Substitutions in a nanobody designed against a mycobacterial DUF7674 protein

The target was a DUF7674 domain-containing protein from Mycobacteroides.

Target sequence: MGEEAVSQEQQEREAFLSELAAIDSNIDEIIDEYRDDDSGDDLPAYLIAADIDRWAVSNVESDSVRDVFSKLEEGFRLGTPAVQNLIAVGFVEGLPFPSEEAAQNIERMLGPCLRELWILNHNHGGLFSEQISLVAEKYAK

Starting nanobody, numbered sequentially along its chain: QVQLQESGGGLVQPGGSLRLSCAASGSVSGIRIMGWYRQPPGKQREWVATIFRSGVTEYADSVKGRFAISRDNAKNTVYLQMNDLKPEDTAVYYCNALYGYGSSWGQGTQVTVSS

Every structure and binding outcome described here was computed, not measured.

Trial 1. Y101L replaced a CDR3 tyrosine that only grazed target Val57 and Glu100. Computed binding went up, and this design became the current lead. Leu101 packed against Val57, and the binder backbone at positions 100 and 101 formed hydrogen bonds with target Arg54. The smaller side chain probably let the loop settle closer to that helix.

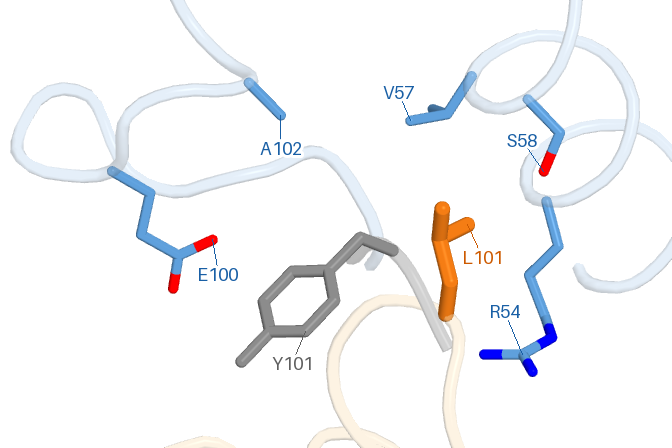
Y101L near target Arg54, Val57 and Ser58, with the old side chain gray, the new one orange and target residues blue. Only one of the repeated predictions is pictured each time, with dashes for its possible hydrogen bonds; a bond that most other predictions lack is treated as absent in the text.

Trial 2. R53E+Y99F+G100L altered CDR2 and CDR3. Binder Arg53 had hydrogen-bonded to target Glu93 through its own backbone, and to the backbone of target Gly125; Tyr99 had brushed target Arg54, and Gly100 had hydrogen-bonded to it. Computed binding fell sharply. Leu100 reached target Val57 and Pro96, but those hydrogen bonds disappeared, and Glu53 lay near the like-charged Glu93. Repulsion was a plausible cause, although no substitution was isolated.

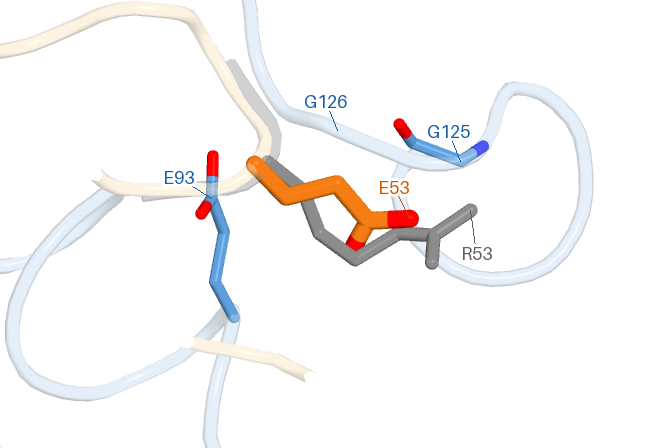
R53E with target Glu93, Gly125 and Gly126.

Trial 3. S54A removed a CDR2 hydroxyl. The serine had hydrogen-bonded to target Glu93 through both side chain and backbone, and had touched target Phe128. Computed binding held steady, and the substitution was not kept. Ala54 retained the backbone bond and packed against target Gly126, Leu127 and Phe128, while binder Arg53 switched its bond from target Gly125 to Asn121. The hydroxyl appeared dispensable.

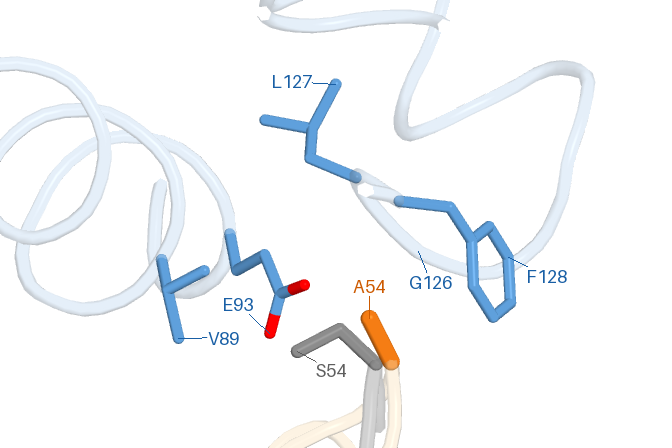
S54A with target Glu93, Gly126, Leu127 and Phe128.

Trial 4. E58V replaced a CDR2 glutamate that lay against target Pro44 and Tyr46 and hydrogen-bonded to the backbone of Ala45, Tyr46 and Leu47. Computed binding went far down, and the complex could not be modelled reliably. Those target residues begin a helix, where exposed backbone NH groups suit a carboxylate. Valine presumably failed because it could not accept their hydrogen bonds.

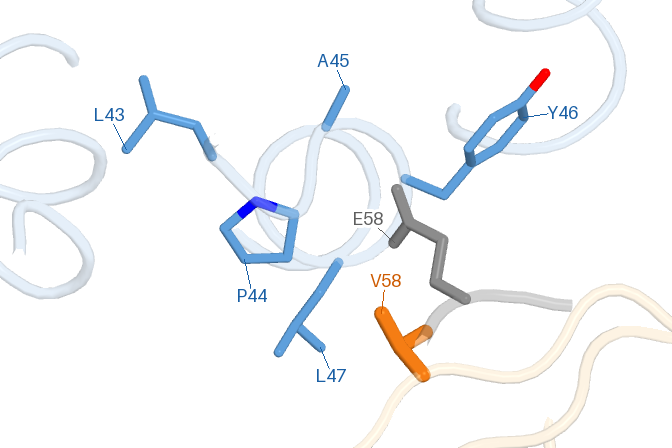
E58V with target Pro44, Ala45, Tyr46 and Leu47.

Trial 5. R32Y changed a CDR1 arginine that formed a salt bridge with target Glu100, hydrogen-bonded to the backbone of Gly94 and Leu95, and rested on Gly94 and Phe97. Computed binding was essentially unchanged, and the current lead stayed. Tyr32 kept only the Gly94 packing but added a hydrogen bond to target Arg54, which may have offset the losses.

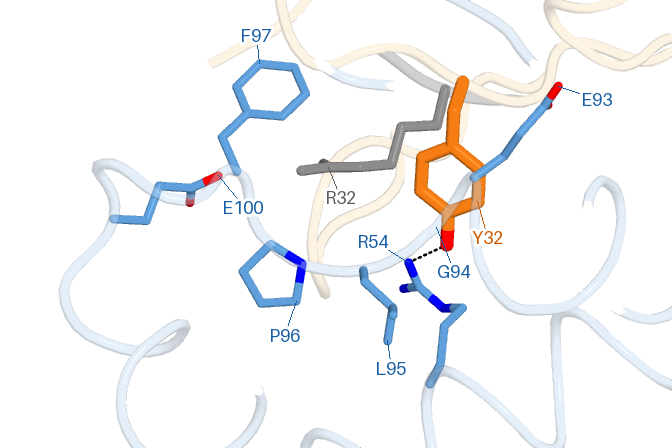
R32Y with target Arg54, Gly94, Leu95, Phe97 and Glu100.

Trial 6. F52W+G100A+S103D changed Phe52 in CDR2, which packed against target Tyr46, Ala50 and Val89, and two CDR3 residues: Gly100, hydrogen-bonded to target Arg54, and Ser103, which skimmed it. Computed binding rose, and all three substitutions joined Y101L in the current lead. Trp52 contacted target Tyr46, Leu47 and Val89, Ala100 met target Pro96, and Asp103 remained peripheral. The CDR3 backbone bonds to Arg54 were lost, so better nonpolar packing may have outweighed them, but this trial could not apportion the gain.

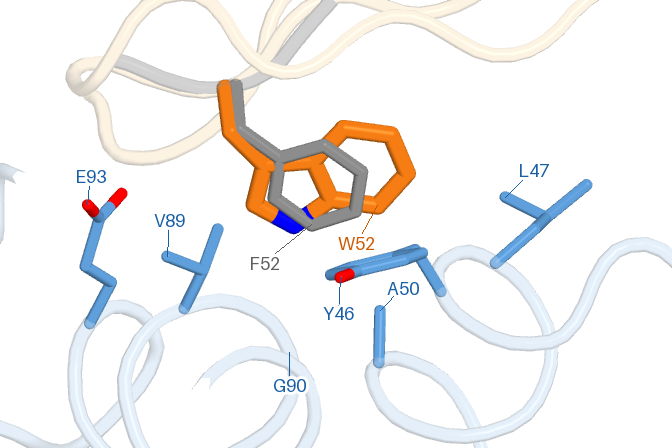
F52W with target Tyr46, Leu47, Ala50 and Val89.

Trial 7. R32I+R53T+A100E replaced binder Arg32, paired with target Glu100; Arg53, bonded to target Glu93 and Gly125; and Ala100, resting on target Pro96. Computed binding dropped steeply, leaving no dependable model of the complex. Removing two positive charges and adding a negative one probably suited this acidic surface poorly, though the individual effects were unresolved.

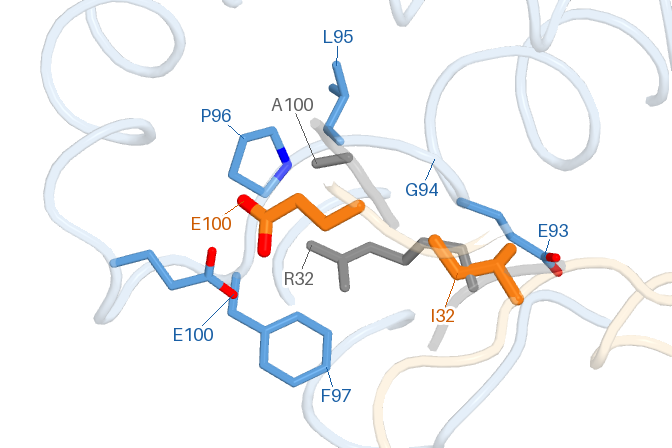
R32I and A100E with target Glu93, Pro96, Phe97 and Glu100.

Trial 8. R32Y was repeated on the current lead, where Arg32 engaged target Gly94, Leu95, Phe97 and Glu100. This time computed binding went down. Tyr32 packed against target Glu93 and Gly94 without bonding to Arg54, and binder Arg53 lost its hydrogen bonds to Glu93 and Gly125. Tolerance of tyrosine seemed to depend on a compensating contact that this background did not provide.

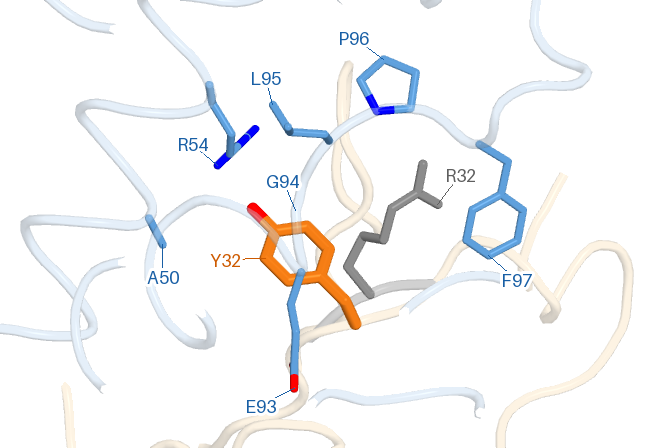
R32Y with target Arg54, Glu93, Gly94 and Phe97.

Trial 9. R32H put histidine in place of the same arginine, the partner of target Glu100 and Leu95. Computed binding declined. His32 touched only target Glu93 and Gly94, and binder Ser54 lost its side-chain bond to Glu93. Shorter and mostly neutral, histidine apparently could neither reproduce arginine's polar contacts nor supply an alternative.

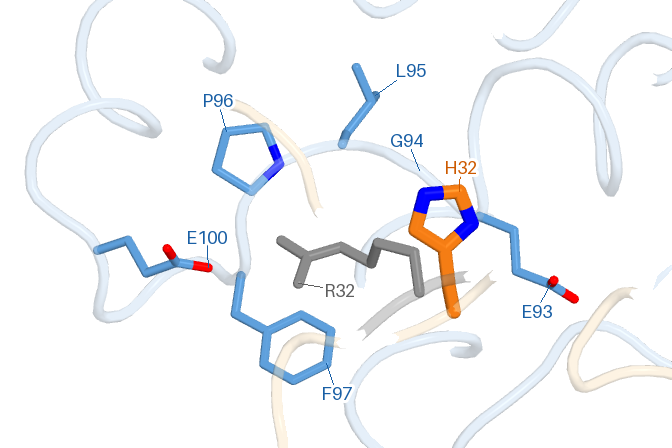
R32H with target Glu93, Gly94, Leu95 and Glu100.

Trial 10. L98E introduced a charge in CDR3, where the leucine made only marginal contact with target Arg54. Computed binding stayed level, and the current lead was retained. Glu98 did form a salt bridge with Arg54, but the cost of stripping water from both charges may have cancelled the benefit.

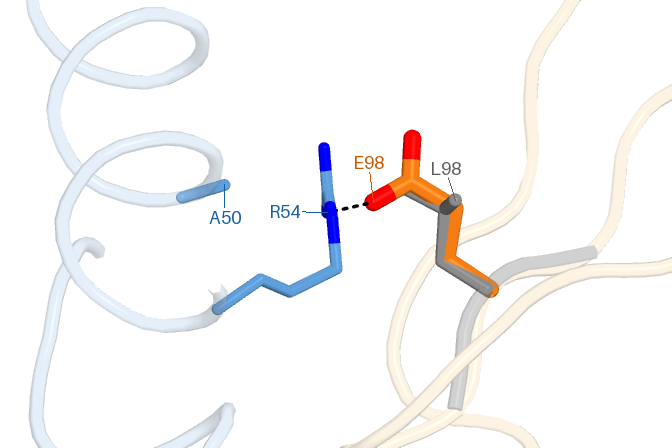
L98E with target Ala50 and Arg54.

Trial 11. S54L enlarged the binder serine that bonded to target Glu93 and touched Phe128. The result was a large fall in computed binding. Leu54 packed against target Gly126, Leu127 and Phe128, as alanine had, but binder residues 53 and 54 lost all their hydrogen bonds to Glu93. Because alanine was tolerated, the likely problem was bulk displacing the CDR2 backbone.

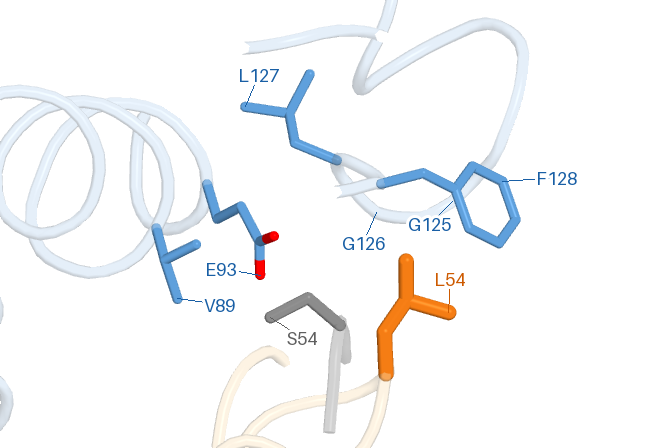
S54L with target Glu93, Gly126, Leu127 and Phe128.

Trial 12. A100G reverted the CDR3 alanine that sat against target Pro96. Computed binding went down. Gly100 lost that contact and only grazed target Glu100. This isolated one part of trial 6 and suggested that the methyl group helped, by covering the proline or by stiffening the loop.

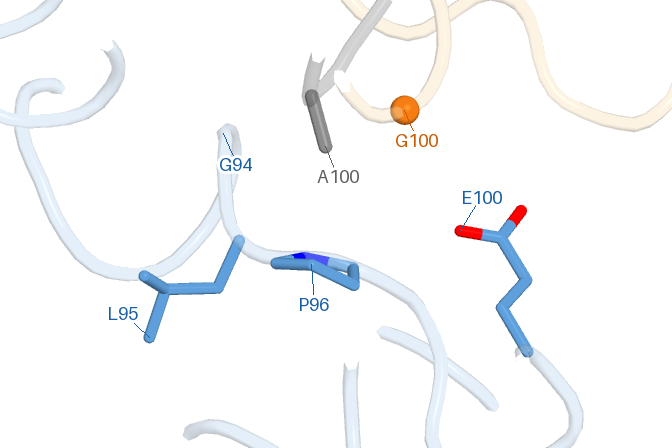
A100G with target Pro96 and Glu100.

Trial 13. R32E reversed the charge of the binder residue that paired with target Glu100 and bonded to the Leu95 backbone. Computed binding decreased greatly. Glu32 kept only the contact with target Phe97, and binder Arg53 lost its hydrogen bonds to Glu93 and Gly125. The larger loss than with tyrosine or histidine was consistent with an acidic region disfavoring another carboxylate.

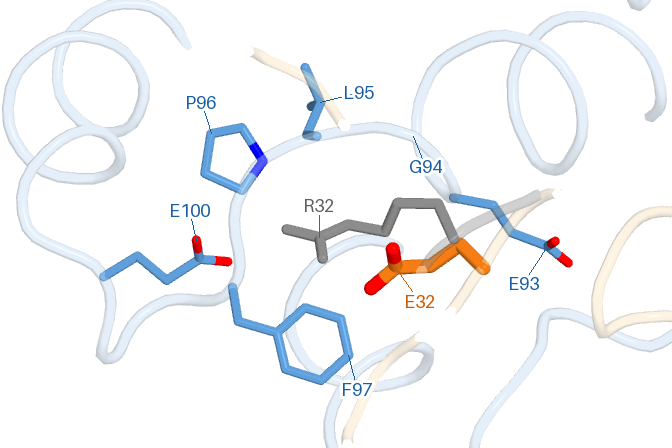
R32E with target Glu93, Leu95, Phe97 and Glu100.

Trial 14. R32V+R53Y+G102W replaced the binder arginines that engaged target Glu100, Glu93 and Gly125, along with a CDR3 glycine at the fringe of target Arg54. Computed binding went down substantially. Val32 touched target Glu93, Tyr53 lay against Gly125 and Gly126, and Trp102 found no consistent partner. Binder Tyr99 gained a hydrogen bond to target Glu100, apparently too little to replace the arginines' polar contacts, though no single substitution could be blamed.

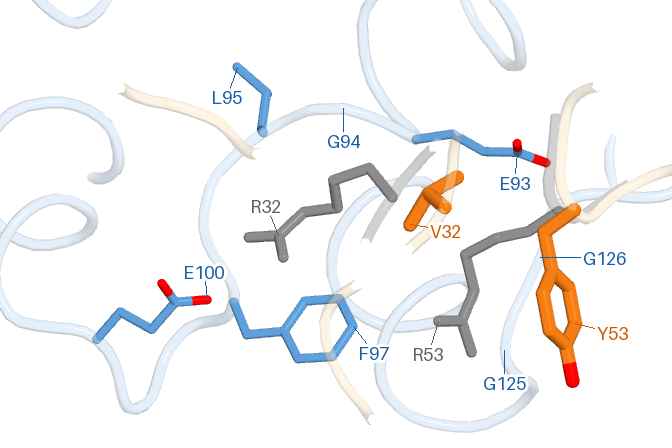
R53Y and R32V with target Glu93, Glu100, Gly125 and Gly126.

Trial 15. E58M exchanged the binder glutamate bonded to the backbone of target Ala45, Tyr46 and Leu47 for a nonpolar residue of similar length. Computed binding fell heavily. Met58 preserved the packing against target Pro44 and Tyr46 but none of the hydrogen bonds. Together with the valine result, this pointed to the carboxylate as the feature that mattered.

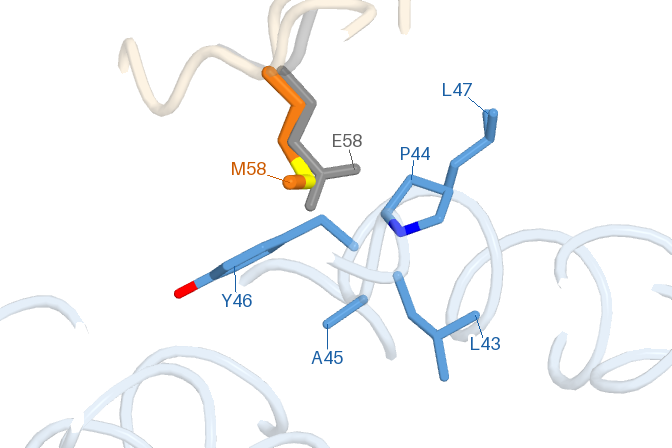
E58M with target Pro44, Ala45, Tyr46 and Leu47.

Trial 16. G30H added a side chain in CDR1, where the glycine scarcely reached target Glu100. Computed binding showed no clear change, and the substitution was not adopted. His30 leaned against Glu100 without forming a hydrogen bond, a contact probably too peripheral to count.

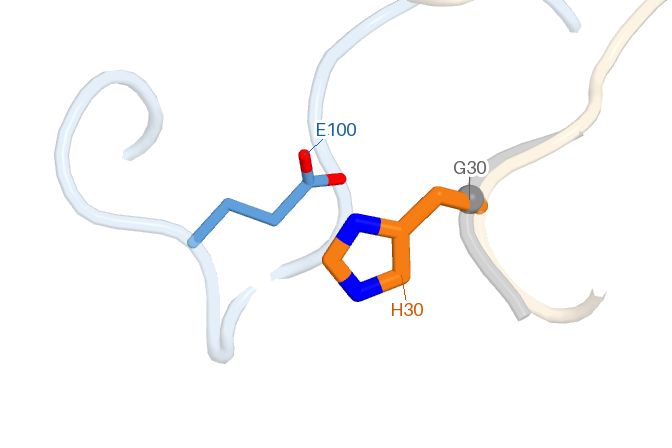
G30H with target Glu100.

Trial 17. R32T+S54D+L101I changed all three CDRs. Binder Arg32 had paired with target Glu100, Ser54 had bonded to target Glu93, and Leu101 had packed against target Val57 and Ser58. Computed binding went far down, and no binding arrangement was predicted with confidence. Losing the arginine and placing aspartate beside Glu93 were both plausible causes, but neither could be separated from the isoleucine's effect.

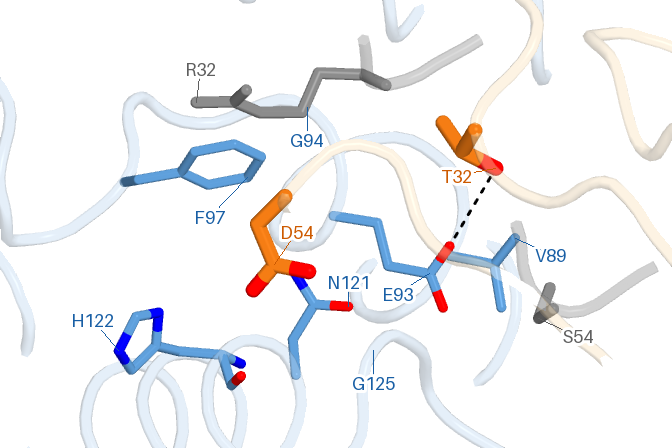
R32T and S54D with target Glu93, Gly94 and Phe97.

The best design overall came from trial 6 and carried F52W+G100A+Y101L+S103D. Its computed binding was far above that of the starting nanobody, and its interface was predicted with confidence.

Final sequence: QVQLQESGGGLVQPGGSLRLSCAASGSVSGIRIMGWYRQPPGKQREWVATIWRSGVTEYADSVKGRFAISRDNAKNTVYLQMNDLKPEDTAVYYCNALYALGDSWGQGTQVTVSS

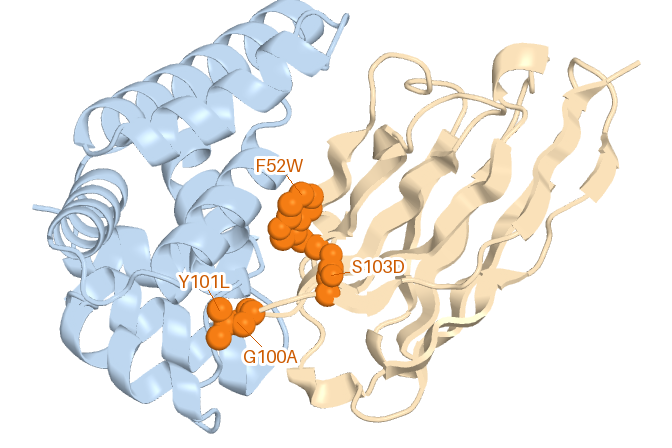
The final complex, with the target pale blue, the binder pale orange and side chains that differ from the start shown as orange spheres.

Against this target, the predictions favored a set of polar anchors in CDR1 and CDR2. Binder position 58 needed glutamate's carboxylate to cap the helix at target Ala45 to Leu47. Position 32 did best with arginine, reaching target Glu100 and the Leu95 backbone, and tyrosine matched it only in an earlier background. Position 54 needed a small residue, serine or alanine, that let the CDR2 backbone bond to target Glu93. Arg53 shared in that bonding, although it was never substituted alone.

Around these anchors, the predictions favored nonpolar packing: alanine at binder position 100 against target Pro96, and leucine at 101 against target Val57 and Ser58. Binder Trp47, Trp52 and Val56 covered target Pro44, Tyr46, Leu47 and Val89, but their individual contributions, like that of Asp103, were not established. The changes to avoid were nonpolar residues at binder position 58, bulk at 54, and acidic residues facing target Glu93 or Glu100. Extra contacts from binder positions 30 and 98 brought no predicted gain.